# Reshaping a minibinder against a MarR family regulator

The target was a MarR family transcriptional regulator from Pseudomonadota: MSQVAIPRSARIDSSKLTKSRSKQALRLWLRLFSCQSMIEDIIRVRLRDDHGITLPQFDVLAELDNADEPLTMSELSQHLVVSNGNITGVIDRLEREKFLKRVRSDQDRRVQYIQLTDSGQERFKAIAAEHETWVADLFSALDRDEVDQMINTLKKTKESIQGKSNKT

The starting binder had 78 residues: SNEELFAELRAILLQLREFPKRLADSEKAGEPKSKKLYEKAEKLFYKTLDFLENADEDEDVEEAKKYIKQAKEVMAEE

Computed backbone of the complex, before any changes:
Amino acid sequence: MSQVAIPRSARIDSSKLTKSRSKQALRLWLRLFSCQSMIEDIIRVRLRDDHGITLPQFDVLAELDNADEPLTMSELSQHLVVSNGNITGVIDRLEREKFLKRVRSDQDRRVQYIQLTDSGQERFKAIAAEHETWVADLFSALDRDEVDQMINTLKKTKESIQGKSNKT
Amino acid sequence: SNEELFAELRAILLQLREFPKRLADSEKAGEPKSKKLYEKAEKLFYKTLDFLENADEDEDVEEAKKYIKQAKEVMAEE
């Protein structure tokens, strides 16, 4: 039957690995940063090589496809500002390629809406199917329970972070 | 102190991650020099990150100083 004893390597220097809670938190942060950076860079290369688009272009297409209604420039910029510093240039490029269009509001001519064209929607749907496959492959070493557990832990992490920024 | 040095390197790591985005958004993004600098910065970012994930703050002081210097040099090439 089983070996219930903890392996020597698992017990050695546990105090060093958890020297303080603050060092442990720093290590967690670096791991999250590493994983996100690696995922982002792999997706960026694949989008460029297979479809000739940049990651910010893909993000704009995805956000517009997900929207139930056309988005204002302000709304789109707010949704993407964390991931893209030059949203206007990205939108201009996609408009030149006929994947999106700008439409002025009849009710307030200062407001511009942005929406996918039919060509943009077709382009996004083709890329999105492959993108989902790439993301699934990147996590294929984790089983379903491990993925679910990580999702739940990340939900708690988001709540903890939001509690610190919502100082009411 | 060693803790201050490593905190500086972690702050530089964040700058080194954002540096390629600035290159990609510049009017010179398509130029060979900008593409080469982008690749250099990206490579250094991952080397620095791997170092920090595995570093011993008491024993790896000189290597940490090297990464700080290299990152500053790369970002100054802009």

The site was mostly helical. Along the target, Leu26, Trp29, Leu30 and Phe33 offered hydrophobic surface, with the basic Lys23, Arg27 and Arg31 nearby. Past Ser34, Ser37 and Met38 came the acidic Glu40 and Asp41, then Arg44. The binder met this surface mainly with its first two helices.

Every structure and binding effect here came from prediction, and none was measured. Each design was built from the best design so far and compared with it.

## The second helix

The first design combined L49I, E53I and N54E. The binder's Leu49 had packed on target Leu30 and Ser34, Glu53 had paired with target Arg31, and Asn54 had no lasting contact. These changes seemed to leave predicted affinity higher, and all were carried forward. Ile49 also reached target Phe33, Ile53 lay against Leu30 and Arg31, and Glu54 took over the salt bridge. Extra packing with the charge pair preserved may explain the gain, though no single change could claim it.

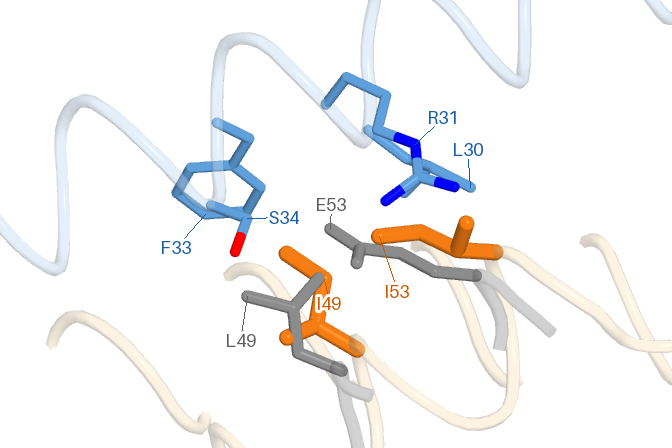
E53I and L49I near target Leu30, Arg31, Phe33 and Ser34, with old side chains gray, new ones orange and target residues blue. Each close-up shows one of several predicted models, with close polar atoms joined by dashes; the text counts only contacts that most of the models share.

Next came Y38K, F45N and I53E. The binder's Tyr38 had no regular partner, Phe45 rested on target Phe33 and Ser37, and Ile53 on target Leu30 and Arg31. Predicted affinity diminished sharply, and no reliable binding mode emerged. Replacing an aromatic ring with a small amide at 45 was a plausible cause, but the changes were not separated.

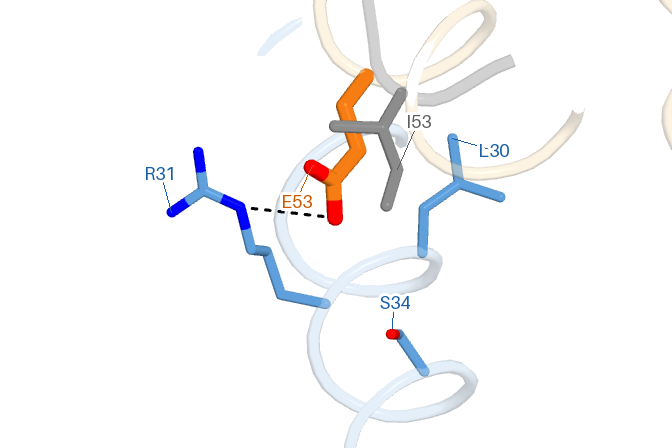
I53E near target Leu30, Arg31 and Ser34.

Then we had L13I, Y46T and L52F. The binder's Leu13 touched target Phe33, and Leu52 grazed target Leu30. Tyr46 packed against target Ser37, Met38 and Asp41, hydrogen bonding to the backbone of the first two and to Asp41. Modelled binding worsened greatly, leaving the pose uncertain. Threonine probably could not match tyrosine's reach, although either other change might have contributed.

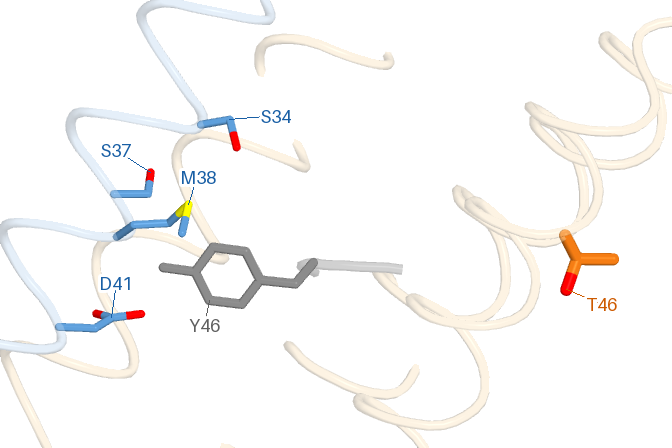
Y46T, overlaid on the earlier pose, near target Ser34, Ser37, Met38 and Asp41.

Another design tried E18Q, Y46V and I49V. The binder's Glu18 had no consistent contact, Tyr46 had its hydrogen bonds, and Ile49 covered target Leu30, Phe33 and Ser34. Here was the deal with this variant: it was predicted to bind far worse. It found no convincing placement, perhaps because both valines were shorter than what they replaced and neither had a hydroxyl.

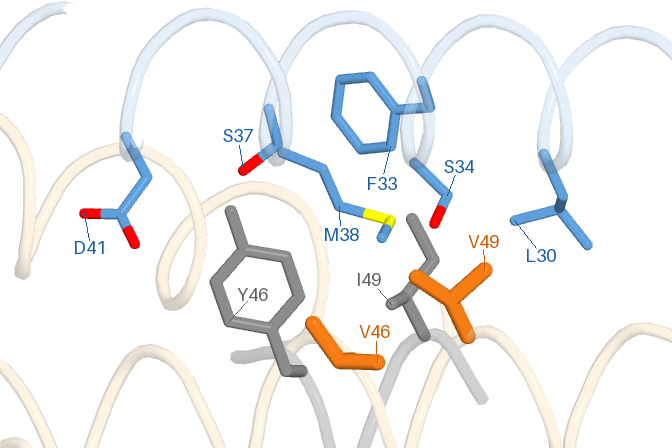
Y46V and I49V near target Leu30, Phe33, Ser34, Ser37, Met38 and Asp41.

L52Y stood alone, replacing the leucine that only brushed target Leu30. For computed binding, it was very harmful, and the complex could not be placed with confidence. So faint a contact did not explain that. Perhaps the position lacked room for a ring, which would fit the design containing L52F too.

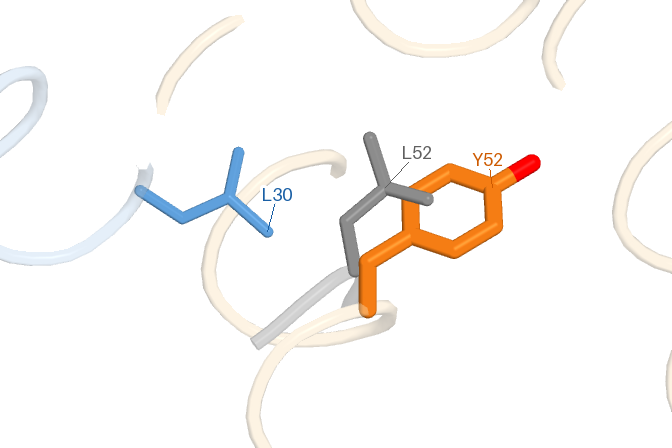
L52Y, overlaid on the earlier pose, near target Leu30.

Y46H, I49M and I53W together altered the binder's contacts from target Leu30 through Asp41. They sent predicted binding far down, with no trustworthy pose. Histidine's shorter reach, methionine's flexibility or tryptophan's bulk could each have been responsible.

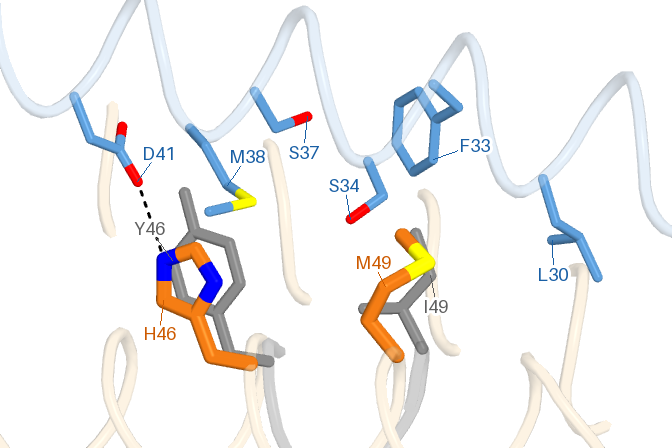
Y46H and I49M near target Leu30, Phe33, Ser34, Ser37, Met38 and Asp41.

## The charged ends of the site

K21D and E54H changed two salt-bridging residues: the binder's Lys21 had paired with target Glu40, and Glu54 with target Arg31. The pair appeared to leave modelled affinity lower. Asp21 found target Arg44 but sat close to the like charges of Glu40 and Asp41, while His54 hardly reached Arg31. Repulsion, the lost pairings or both may have been to blame.

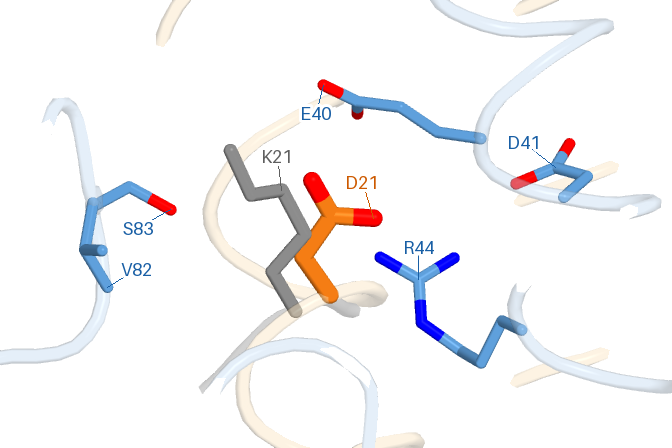
K21D near target Glu40, Asp41, Arg44, Val82 and Ser83.

Y46Q changed only the tyrosine that packed and hydrogen bonded around target Ser37, Met38 and Asp41. Expected affinity fell below that of the best design so far. Gln46 merely skimmed target Ser34 and Met38, and the hydrogen bonds were gone. Polarity alone was apparently insufficient, and the ring probably supplied packing while holding the hydroxyl in place.

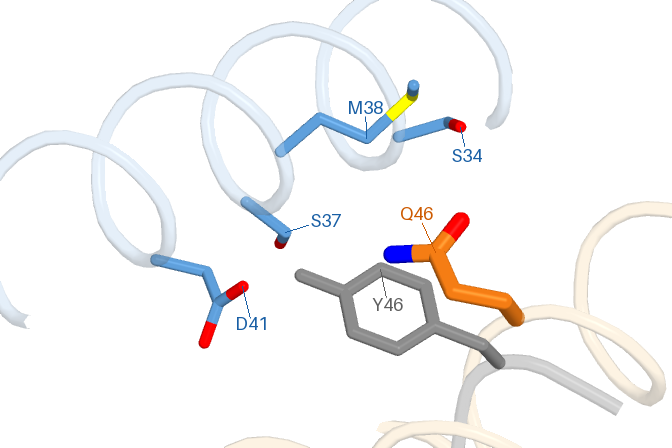
Y46Q near target Ser34, Ser37, Met38 and Asp41.

I53E was then tried by itself, where isoleucine had lain against target Leu30 and Arg31. Predicted binding held about level, and Ile53 stayed. Glu53 kept both contacts and added a salt bridge to Arg31, perhaps offsetting its less hydrophobic character. This suggested that the earlier loss with Y38K, F45N and I53E owed more to the other two changes.

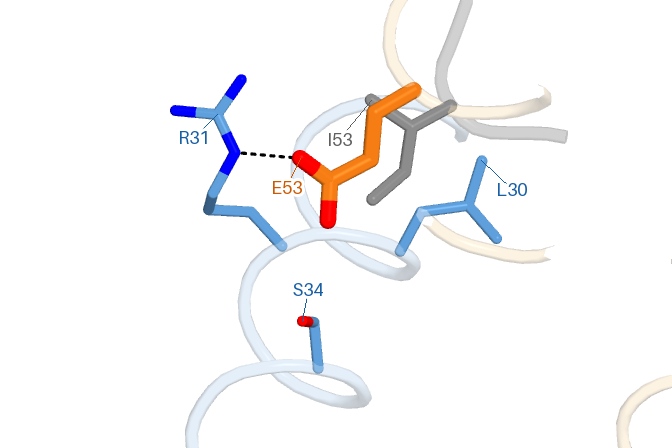
I53E near target Leu30, Arg31 and Ser34.

## The first helix and its neighbors

R10Q, L14N and Y38D came together. The binder's Arg10 had leaned on target Leu26 and Leu14 on target Trp29 and Phe33, while Tyr38 had no settled contact. This variant was predicted to bind much worse and had no dependable pose. Asparagine likely suited the aromatic patch poorly, though the other changes remained suspects.

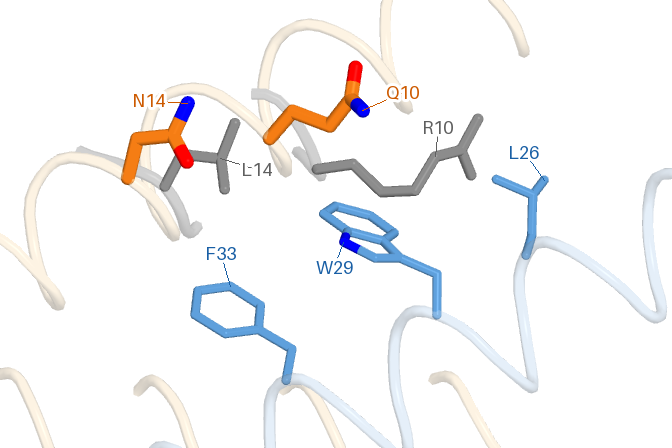
R10Q and L14N, overlaid on the earlier pose, near target Leu26, Trp29 and Phe33.

K21V and E57D replaced the lysine paired with target Glu40 and a loop glutamate that lightly touched target Lys23. For modelled binding, they were beneficial, and both were kept. Val21 packed against target Arg44, while Asp57 stayed marginal. A neutral side chain may have suited this patch of mixed charges better than lysine or aspartate, although K21V was never tested alone.

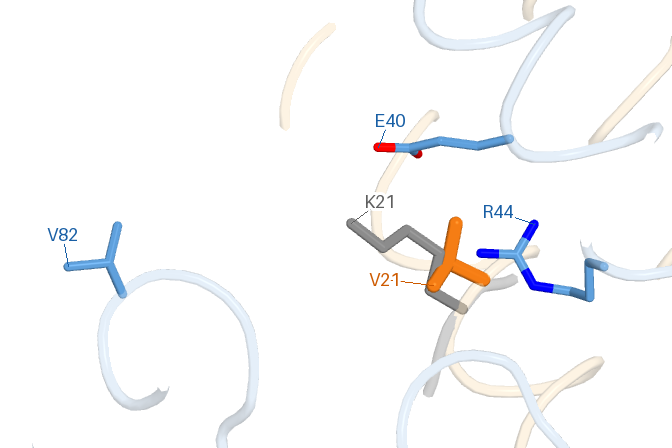
K21V near target Glu40, Arg44 and Val82.

Then came R10K, L13E and R17L. The binder's Arg10 touched target Leu26, and Leu13 target Phe33. Arg17 packed on target Phe33 and Ser37, hydrogen bonded to Ser37, and formed salt bridges with Glu40 and Asp41, despite the nearby Arg44. Computed binding went steeply down, with no credible arrangement. Leucine could not make those polar bonds, and glutamate would bring charge beside an aromatic ring, so either might have been costly.

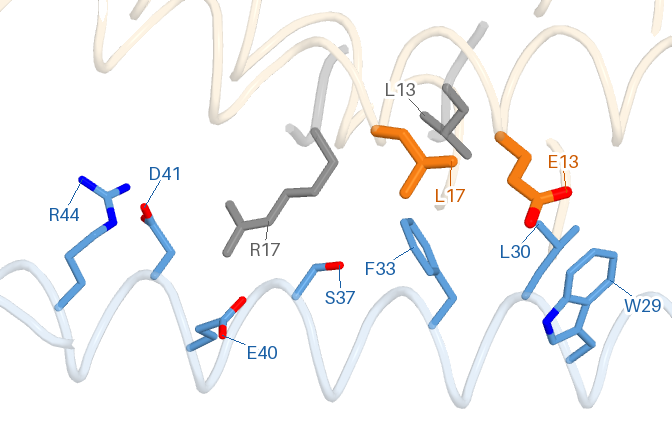
R17L and L13E near target Trp29, Leu30, Phe33, Ser37, Glu40, Asp41 and Arg44.

L13A alone shortened the leucine resting on target Phe33. It seemed to leave predicted affinity lower. Ala13 still touched Phe33, but the binder's Ile49 lost target Leu30, while its Asp56 gained a salt bridge with target Arg27. The smaller side chain may have let the interface shift and loosen.

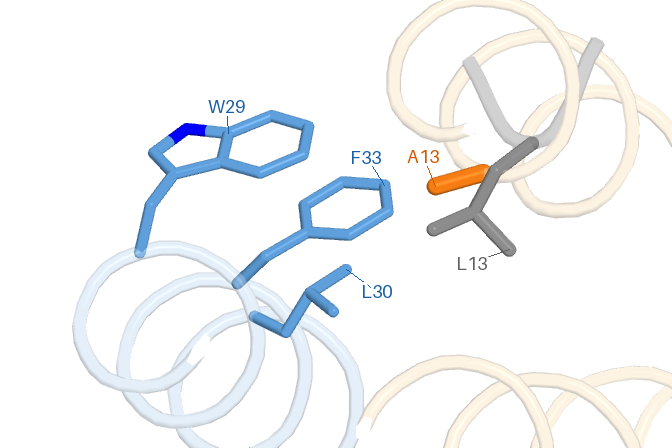
L13A near target Trp29, Leu30 and Phe33.

## Along the second helix again

E42N replaced a binder glutamate that sat close to the like charge of target Asp41. Computed affinity improved, and the change was retained. Asn42 hydrogen bonded to Asp41, so a repulsion had probably become an attraction.

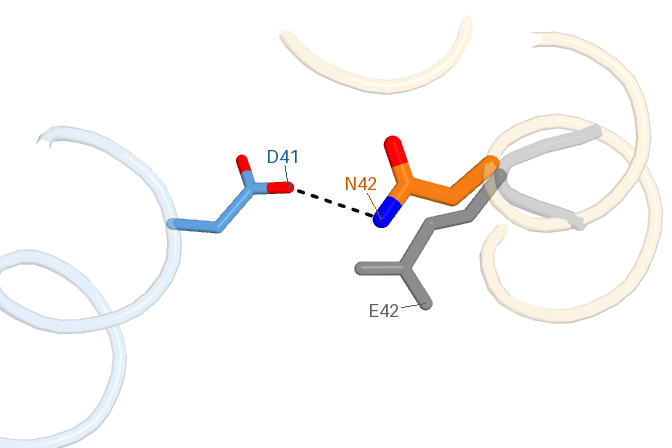
E42N near target Asp41.

L52I and E54D altered the leucine grazing target Leu30 and the glutamate paired with target Arg31. Predicted binding held roughly steady, and neither was adopted. Ile52 packed on Leu30, while the shorter Asp54 lost the salt bridge. The effects may have cancelled, or both may have been small.

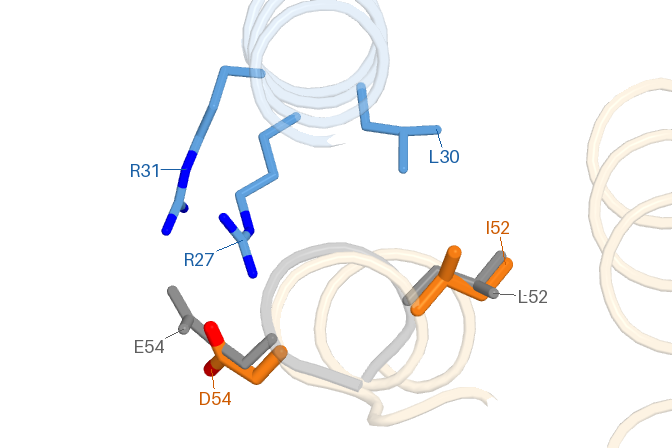
L52I and E54D near target Arg27, Leu30 and Arg31.

## The whole interface

The best design overall carried K21V, E42N, L49I, E53I, N54E and E57D: SNEELFAELRAILLQLREFPVRLADSEKAGEPKSKKLYEKANKLFYKTIDFLIEADDDEDVEEAKKYIKQAKEVMAEE

It had a confidently modelled interface and was predicted to bind far better than the starting design.

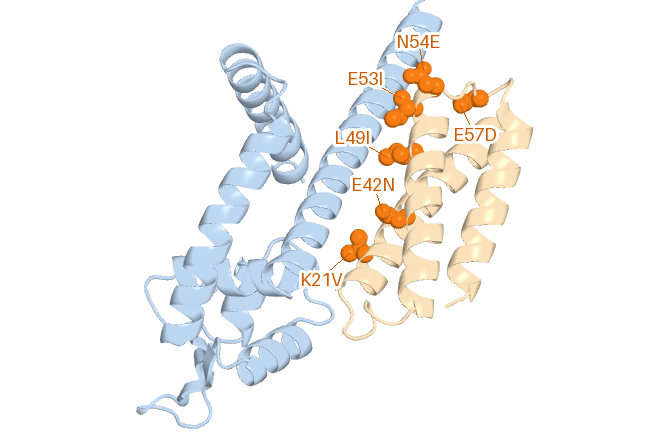
The final complex, with the target pale blue, the binder pale orange and side chains that differ from the start as orange spheres.

So what did this target want? The predictions favored hydrophobic cover for its Trp29, Leu30 and Phe33, supplied by binder Leu13, Leu14, Phe45 and Ile49, with Arg10 alongside on target Leu26 and Trp29. They favored tyrosine at binder position 46, for packing and hydrogen bonds, and arginine at 17, facing target Glu40 and Asp41. Of these, only positions 13 and 46 were tested singly.

Around that core, the predictions favored a neutral hydrogen bond donor at binder position 42 and, less certainly, valine at 21 and glutamate at 54 to reach target Arg31. Position 53 accepted isoleucine or glutamate. They argued against aromatic bulk at 52, shrinking Leu13, replacing Tyr46, and placing acidic side chains beside the target's Glu40 and Asp41.